A phenylalanine on a loop is the landmark of this site on a Spirochaetaceae protein annotated as flavodoxin/nitric oxide synthase. Facing it is a 65-residue helical minibinder. Every structure here is predicted, and every verdict on binding is computed from those models rather than measured.

The target sequence: MNICVLFFGAARHAKMLEISKSLAKGLESQGGHTVQIINGDTETEKKLSMFHYIAVGAPSTGFFGGKIADNVTGFLQNGGMVSGKRCFAFTIKSGLRNLKTLQTLMKTMEREGMYLKVSNIIGSTEEAERIGAKLHVEQ

The starting binder: MLTEKKIELIKKFIDDLADFIDDVGYYARYRTDPDYLFEEEPPTEEEIAEEIKEGIEELLEYLLQ

Predicted structure:
């Protein structure tokens, strides 16, 4: 399957990229998938319509978390029709409001019509790889 | 020296702190989500204090640039 790992990371770019690479490695280890990593902060003209499954990752923003950057919504609206696509939402551990951050991301994705059943707060690249190996990306 | 940029950062910090206190306070956390019945342990006072300390340290580091 054609899979996208779309990440956003401004002030946390290095960590989000590391996590996204490890998630992609786990997904590739399943066999039969082509995984593309997209930096949502810089590759704003990329389209999402060709992907069968989309993982979306965003870190918390602000001094105390619980929020995500506004450009996540902008990318999903401009990236092509994402409505009905199967997806995975993830954030990285940062502070005390990781669940609220993840819920905000999930609501953003669901508002755009994405078919979201699985999400995670990822604490390490080792965890990201394990999650990627186990994600059920087919119907 | 406090620039307009640094003043806006302080205002953002104050707003983020107020939002954090409202969200992690006992009554706000347990009263505003009736479907959320202790799916996770609430943070301890020590964890909240450390988070606030880290936020203040981050703000100070930025202001001293």
């Amino acid at each position: 399957m054609n899979i996208c790992v779309l990440f956003f990371g401004a002030a946390r770019h290095a960590k989000m990229l590391e996590i996204s690479k490890s998630l992609a490695k786990g997904l590739e280890s399943q066999g039969g998938h082509t995984v593309q990593i997209i930096n949502g902060d810089t590759e704003t003209e990329k389209k999402l319509s060709m992907f069968h499954y989309i993982a979306v990752g965003a870190p918390s923003t602000g001094f105390f978390g619980g929020k995500i950057a506004d450009n996540v919504t902008g990318f999903l609206q401009n990236g092509g029709m994402v409505s009905g696509k199967r997806c995975f939402a993830f954030t990285i551990k940062s502070g005390l409001r990781n669940l609220k951050t993840l819920q905000t991301l999930m609501k953003t994705m669901e508002r755009e019509g994405m078919y979201l059943k699985v999400s995670n707060i990822i604490g390490s690249t080792e965890e990201a790889e394990r999650i990627g190996a186990k994600l059920h990306v087919e119907q | 020296m406090l620039t307009e940029k640094k003043i806006e950062l302080i205002k953002k910090f104050i707003d983020d702190l107020a939002d954090f206190i409202d969200d992690v306070g006992y009554y706000a956390r347990y009263r505003t989500d009736p479907d959320y019945l202790f799916e996770e342990e609430p943070p301890t006072e020590e964890e909240i204090a450390e988070e606030i300390k880290e936020g203040i340290e981050e703000l100070l580091e930025y202001l001293l640039q």

That phenylalanine is the target's F63, which shares its loop with F64 and K67. A second target loop carries L96 and R97, with K100 on a nearby helix. The binder's first helix offers these residues hydrophobic and acidic side chains, while its connecting loop and second helix add further contacts. Each variant is built on the current lead, initially the starting binder, and compared with it.

Would D19Q, D23Y and L59M help or hurt the interaction with the target? Hurt, and badly, the prediction says. On the binder's first helix, D19 and D23 form salt bridges with the target's R97, while L59 on the second touches target F63. The variant has no reliable pose. Losing both negative charges is a plausible cause, though L59M may contribute.

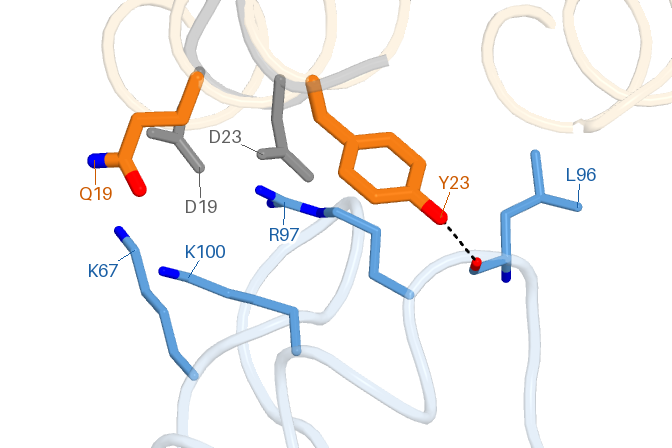
D23Y and D19Q near target K67, L96, R97 and K100, with old side chains gray, new ones orange and target residues blue. The close-ups each come from a single predicted structure, whose polar contacts are dashed; the description keeps to bonds found in a majority of the models.

Is the combination of D19W, F20P and E58L an upgrade? No, it is a steep predicted downgrade. The binder's F20 normally lies against target F64, L96 and R97, with D19 pairing with R97 and E58 touching F63. The variant cannot be placed with confidence. Proline removes the aromatic ring and tends to break helices, making it a likely culprit.

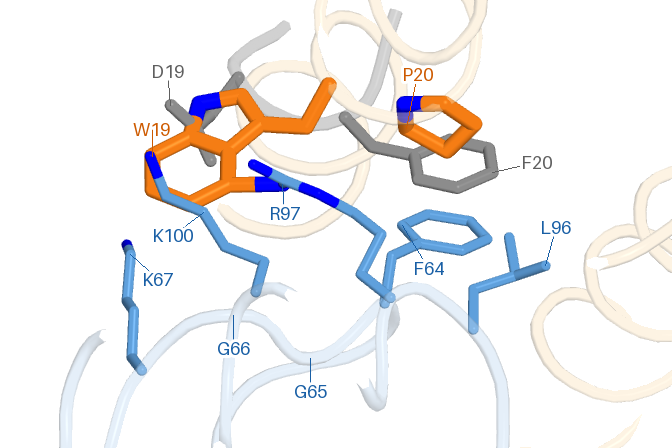
D19W and F20P, with target residues including F64, L96 and R97.

Is the binder worse after D19E, E40P and E51S than the current lead? Yes, it is predicted to bind worse. The longer E19 reaches target K67 and K100 as well as R97, and binder loop position 40 makes no steady contact either way. On the second helix, S51 only grazes target F64 and L96, where E51 rests against them. That loss may outweigh the added salt bridges.

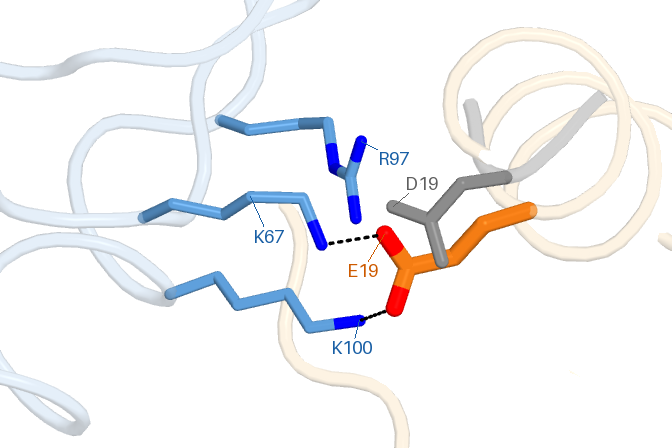
D19E beside target K67, R97 and K100.

Is the F13I, D16S and I52L variant predicted to bind less well than the current lead? Yes, far weaker binding is predicted. In the lead, binder F13 contacts both target phenylalanines, and I52 just brushes F64. Binder D16 touches F63, hydrogen-bonds to its backbone and pairs with K67. No dependable pose emerges, perhaps because isoleucine lacks the ring and serine lacks the charge.

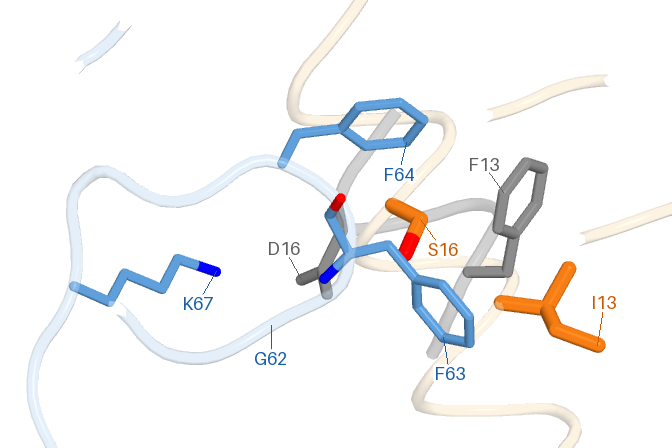
D16S and F13I laid onto the earlier pose, near target G62, F63, F64 and K67.

What happens to binding when the binder carries L9F, V24Y and E51K? Predicted binding deteriorates sharply. Beforehand, L9 touches target F63, E51 meets target F64 and L96, and V24 has no steady partner. The new contacts are too uncertain to read. Extra bulk on the first helix could be responsible, as could a charge reversal facing an already positive site.

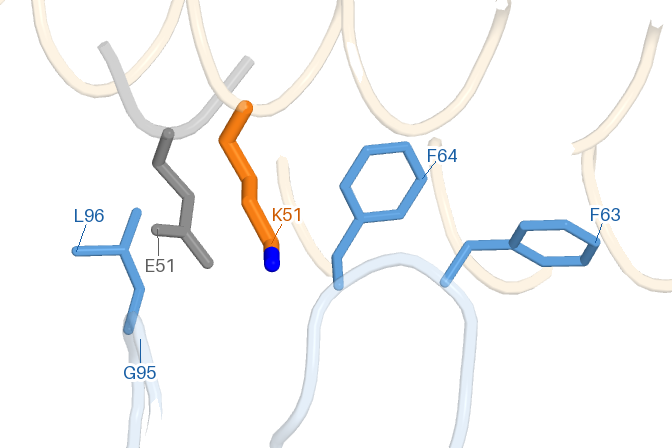
E51K with target F63, F64, G95 and L96.

Would F13L and I48L help or hurt? They are predicted to hurt a great deal. The binder's I48, on the second helix, only skims target L96, whereas F13 sits against both F63 and F64. Although both replacements are hydrophobic, the variant finds no convincing placement. This suggests that the flat ring at position 13 matters, but F13L is not tested alone.

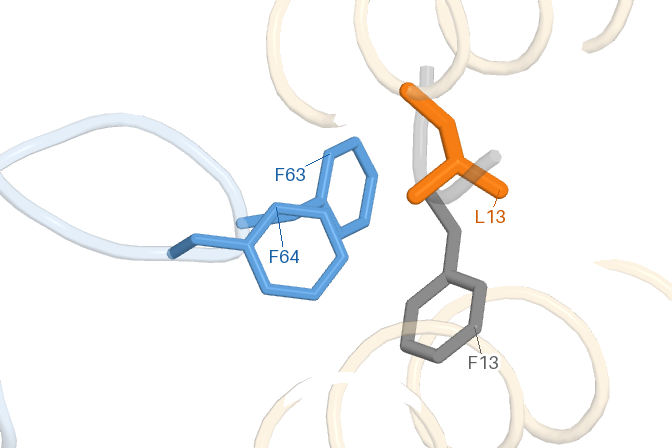
F13L beside target F63 and F64.

Is D16Y with Y36W an upgrade? No, the model makes it a major downgrade. Y36, in the binder's loop, has only a glancing contact with target L99, while D16 engages target K67 and the F63 backbone. With no trustworthy pose to inspect, a reasonable inference is that bulky, neutral tyrosine cannot do the work of a compact acid.

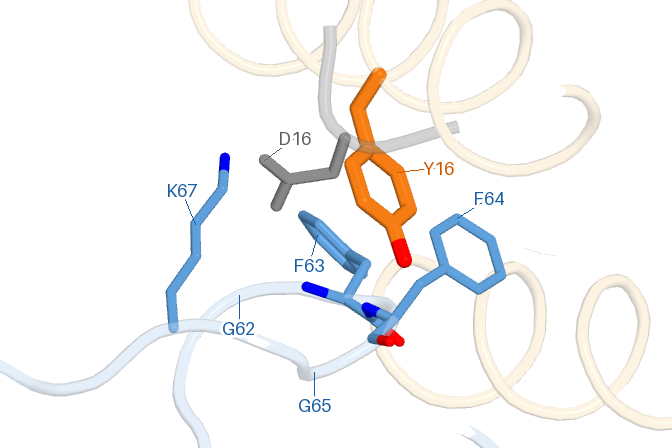
D16Y laid onto the earlier pose, with target residues including F63, F64 and K67.

Do L9I and F20T leave a worse binder than the current lead? Yes, a far worse one, by prediction. I9 keeps the contact with target F63, and T20 still reaches F64, L96 and R97. Elsewhere, however, binder D19 loses its salt bridge to R97, D23 stops leaning on that arginine, and E51 leaves F64. A new hydrogen bond from binder E40 to target N98 does not rescue the variant. Threonine may be too small to support the surrounding contacts.

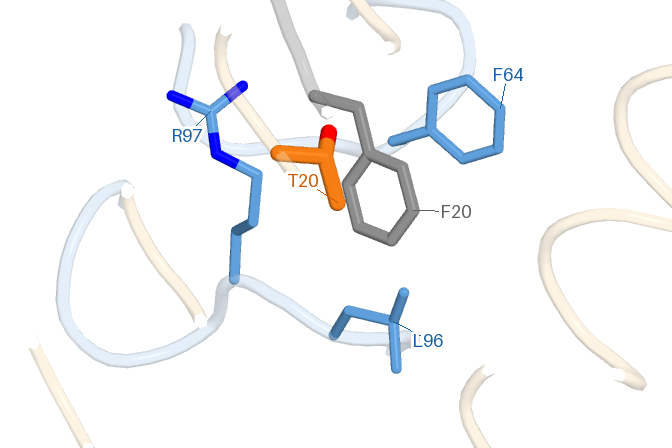
F20T among target F64, L96 and R97.

Is weaker binding expected from K12E, Y27W and E54R? No, better binding is expected, and this variant becomes the current lead. On the first helix, E12 settles against target F63, where K12 merely brushed G62, and W27 reaches target L96 and R97. On the second, R54 hydrogen-bonds to the F63 backbone. Neither Y27 nor E54 had a steady contact, so the gain plausibly comes from widening the interface, though no single substitution can claim it.

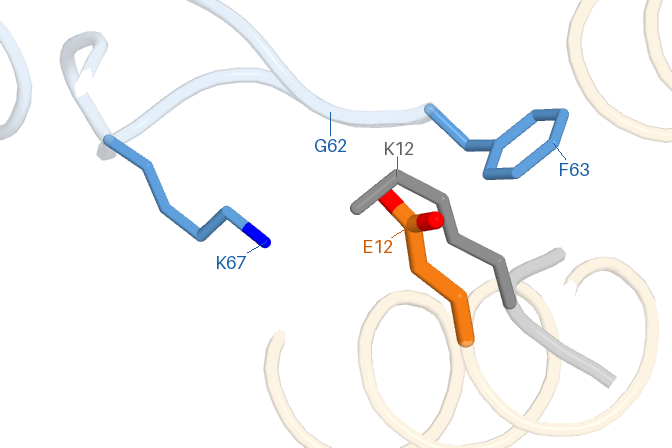
K12E near target G62, F63 and K67.

What becomes of binding with D19E, E58L and L59F? It deteriorates in the prediction. In this lead, binder D19 bridges to both target R97 and K100, but E19 keeps only R97. Positions 58 and 59 still touch target F63. Binder D16 gains contact with F64, yet D23 and W27 no longer rest on R97, and E51 loses F64. The new side chains may subtly disturb the fit.

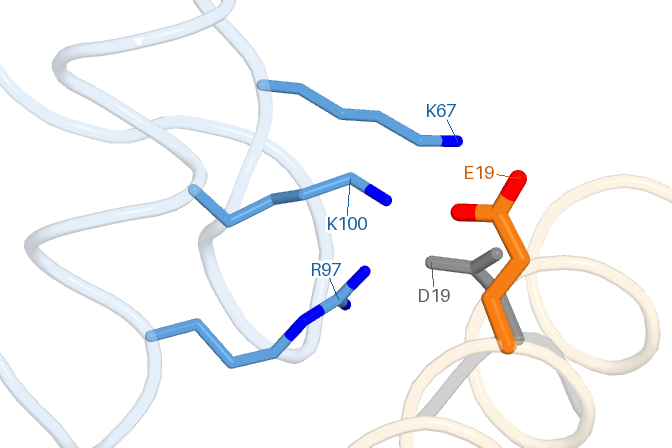
D19E with target K67, R97 and K100.

Would D19S, P43M and E58Q help or hurt the interaction? Hurt, according to the model. S19 trades the salt bridges to target R97 and K100 for hydrogen bonds, while M43 and Q58 preserve contact with L96 and F63, respectively. Binder W27 also loses R97, and E51 loses F64. Neutral hydrogen bonds may be an incomplete substitute for charge pairing here.

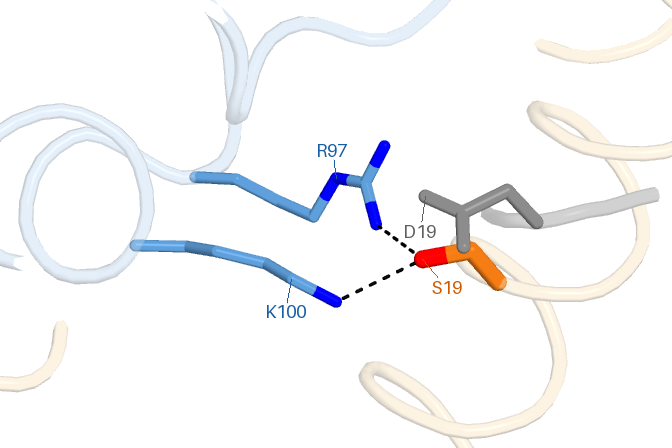
D19S beside target R97 and K100.

Is the set P43K, E51S and L59F an upgrade? No, it is a large computed downgrade. K43 hardly reaches target L96, which the loop proline rested on, and S51 keeps L96 but gives up F64. F59 still meets target F63, but the pose shifts, and binder L9, E12 and D16 lose their packing against that ring. Looser support around L96 and F64 may let the binder slide.

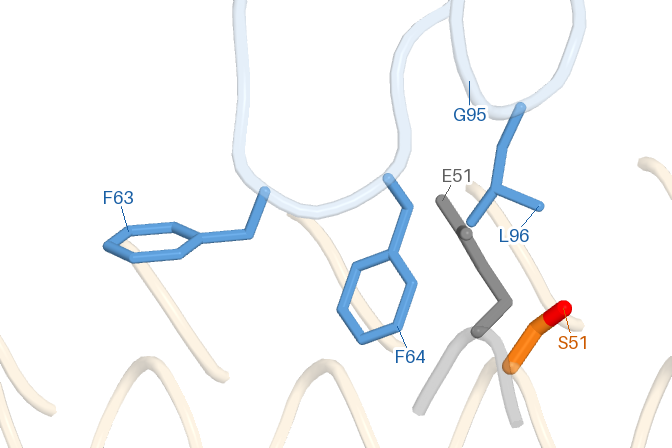
E51S with target F63, F64, G95 and L96.

Is the binder worse off after F20R and R54E? Yes, it is predicted to bind much worse. The substitutions remove the ring lying against target F64, L96 and R97, along with the side chain at 54 that donates a hydrogen bond to the F63 backbone. No credible pose remains. Arginine at 20 would probably also be repelled by R97.

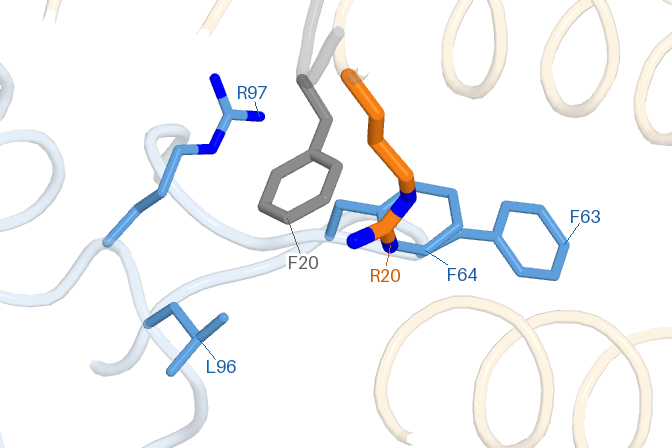
F20R laid onto the earlier pose, near target F63, F64, L96 and R97.

Is the M1G and L9I variant predicted to bind less well than the current lead? No, better binding is predicted, and both substitutions are carried forward. Binder position 1 has no steady contact before or after, and I9 touches target F63 just as L9 did. The contacts do not explain the gain. It does suggest that F20T was the main problem when paired with L9I earlier.

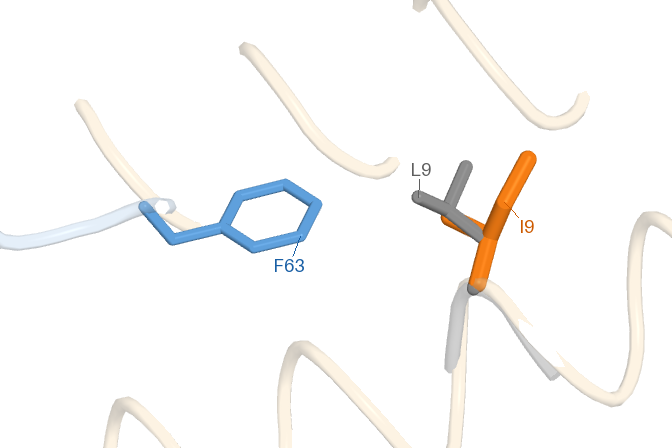
L9I beside target F63.

What happens when the binder carries Y26E and G55N? Predicted binding stays about level, so the current lead stands. Position 26 has no steady target contact in either form. G55, on the second helix, scarcely meets the target phenylalanines, whereas N55 lies against F64 and hydrogen-bonds to its backbone. Binder E12 gains a salt bridge to K67, but R54 loses its bond to F63, so the changes may cancel.

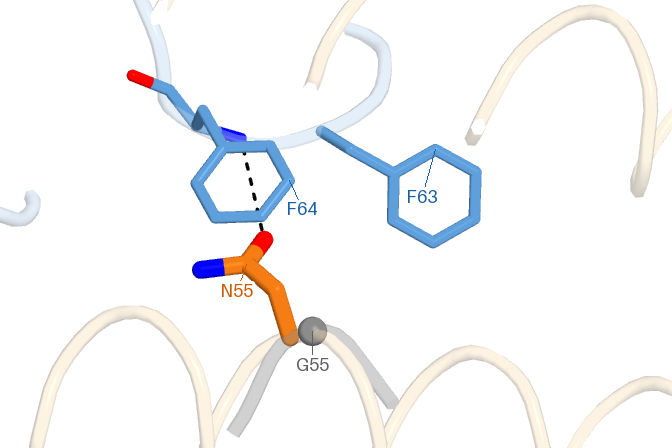
G55N next to target F63 and F64.

Would E12D, F13H and E47L help or hurt? Hurt, and by a wide predicted margin. The shorter D12 nearly loses target F63, H13 still touches both phenylalanines, and L47 on the second helix makes fuller contact with L96 than E47 did. Binder D19 and D23 lose their bridges to K100, and W27 loses R97. Histidine may be too polar for this spot, consistent with the other variants that replace F13.

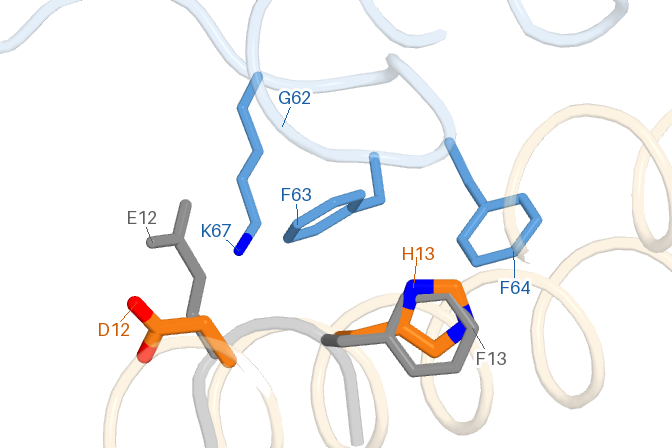
F13H and E12D near target G62, F63, F64 and K67.

Do I14L, G55N and E58K amount to an upgrade? No, a predicted downgrade. Binder position 14 still has no steady contact, and K58 touches target F63 as E58 did. N55 now meets both phenylalanines and hydrogen-bonds to the F63 backbone, while R54 again loses its own bond there. Since the other G55N variant holds level, E58K or I14L may account for the difference.

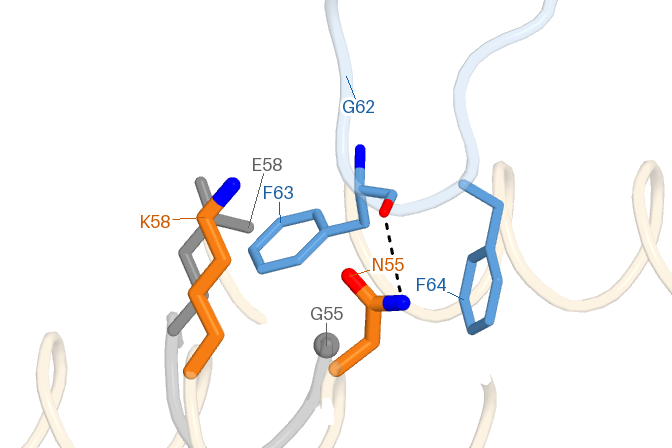
G55N and E58K with target G62, F63 and F64.

Is the binder worse after E47D and Y62K than the current lead? No, it is predicted to bind about the same, and neither substitution is kept. D47 rests on target L96, which E47 only grazed. Near the end of the binder's second helix, K62 maintains the tyrosine's contact with target F63, although I9 loses its own. These look like offsetting changes.

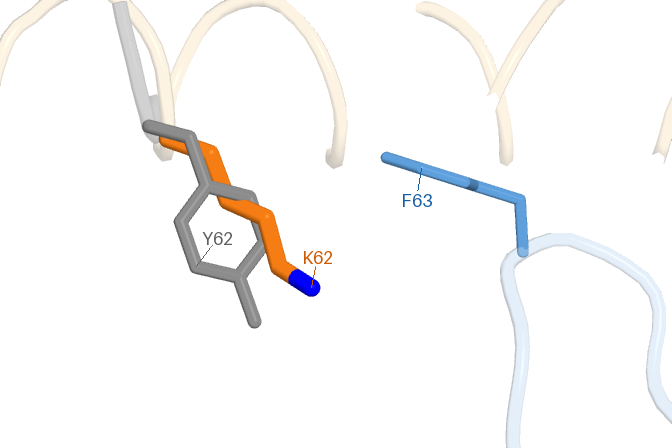
Binder substitution Y62K beside target F63.

The best design overall carries M1G, L9I, K12E, Y27W and E54R. It has a confidently modelled interface and is predicted to bind far better than the starting binder.

Its sequence: GLTEKKIEIIKEFIDDLADFIDDVGYWARYRTDPDYLFEEEPPTEEEIAEEIKRGIEELLEYLLQ

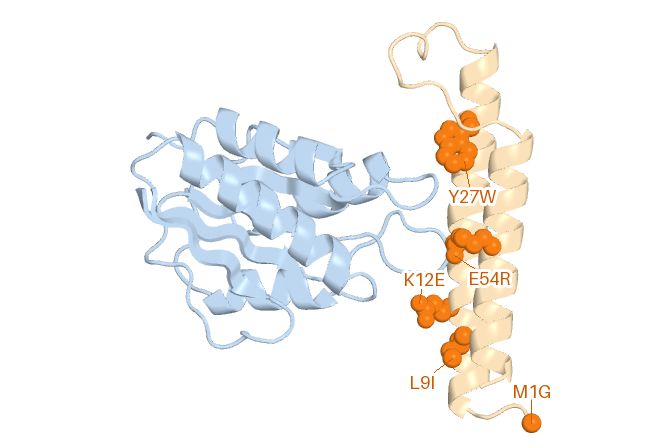
The final complex, with the target pale blue, the binder pale orange and side chains that differ from the start as orange spheres.

So what does this target want? The predictions favor a binder that surrounds the target's F63 and F64. Binder F13 touches both, and F20 links F64 to L96 and R97. I9, E12, E58, L59 and Y62 gather around F63, while L17 and E51 cover F64, and E51 and P43 meet L96. Even charged side chains can supply this packing if they have the reach.

The predictions also favor short acids opposite the target's positive charges, with binder D16 facing K67, and D19 and D23 facing R97 and K100. At the edges, the favored combination includes a large aromatic at 27 and a long hydrogen-bond donor at 54 for the F63 backbone.

Because substitutions come in groups, the warnings about single positions remain inferences. Still, the predictions argue against replacing the phenylalanines at binder positions 13 and 20, neutralizing the aspartates at 16, 19 and 23, lengthening D19, or swapping E51 for something small or positive.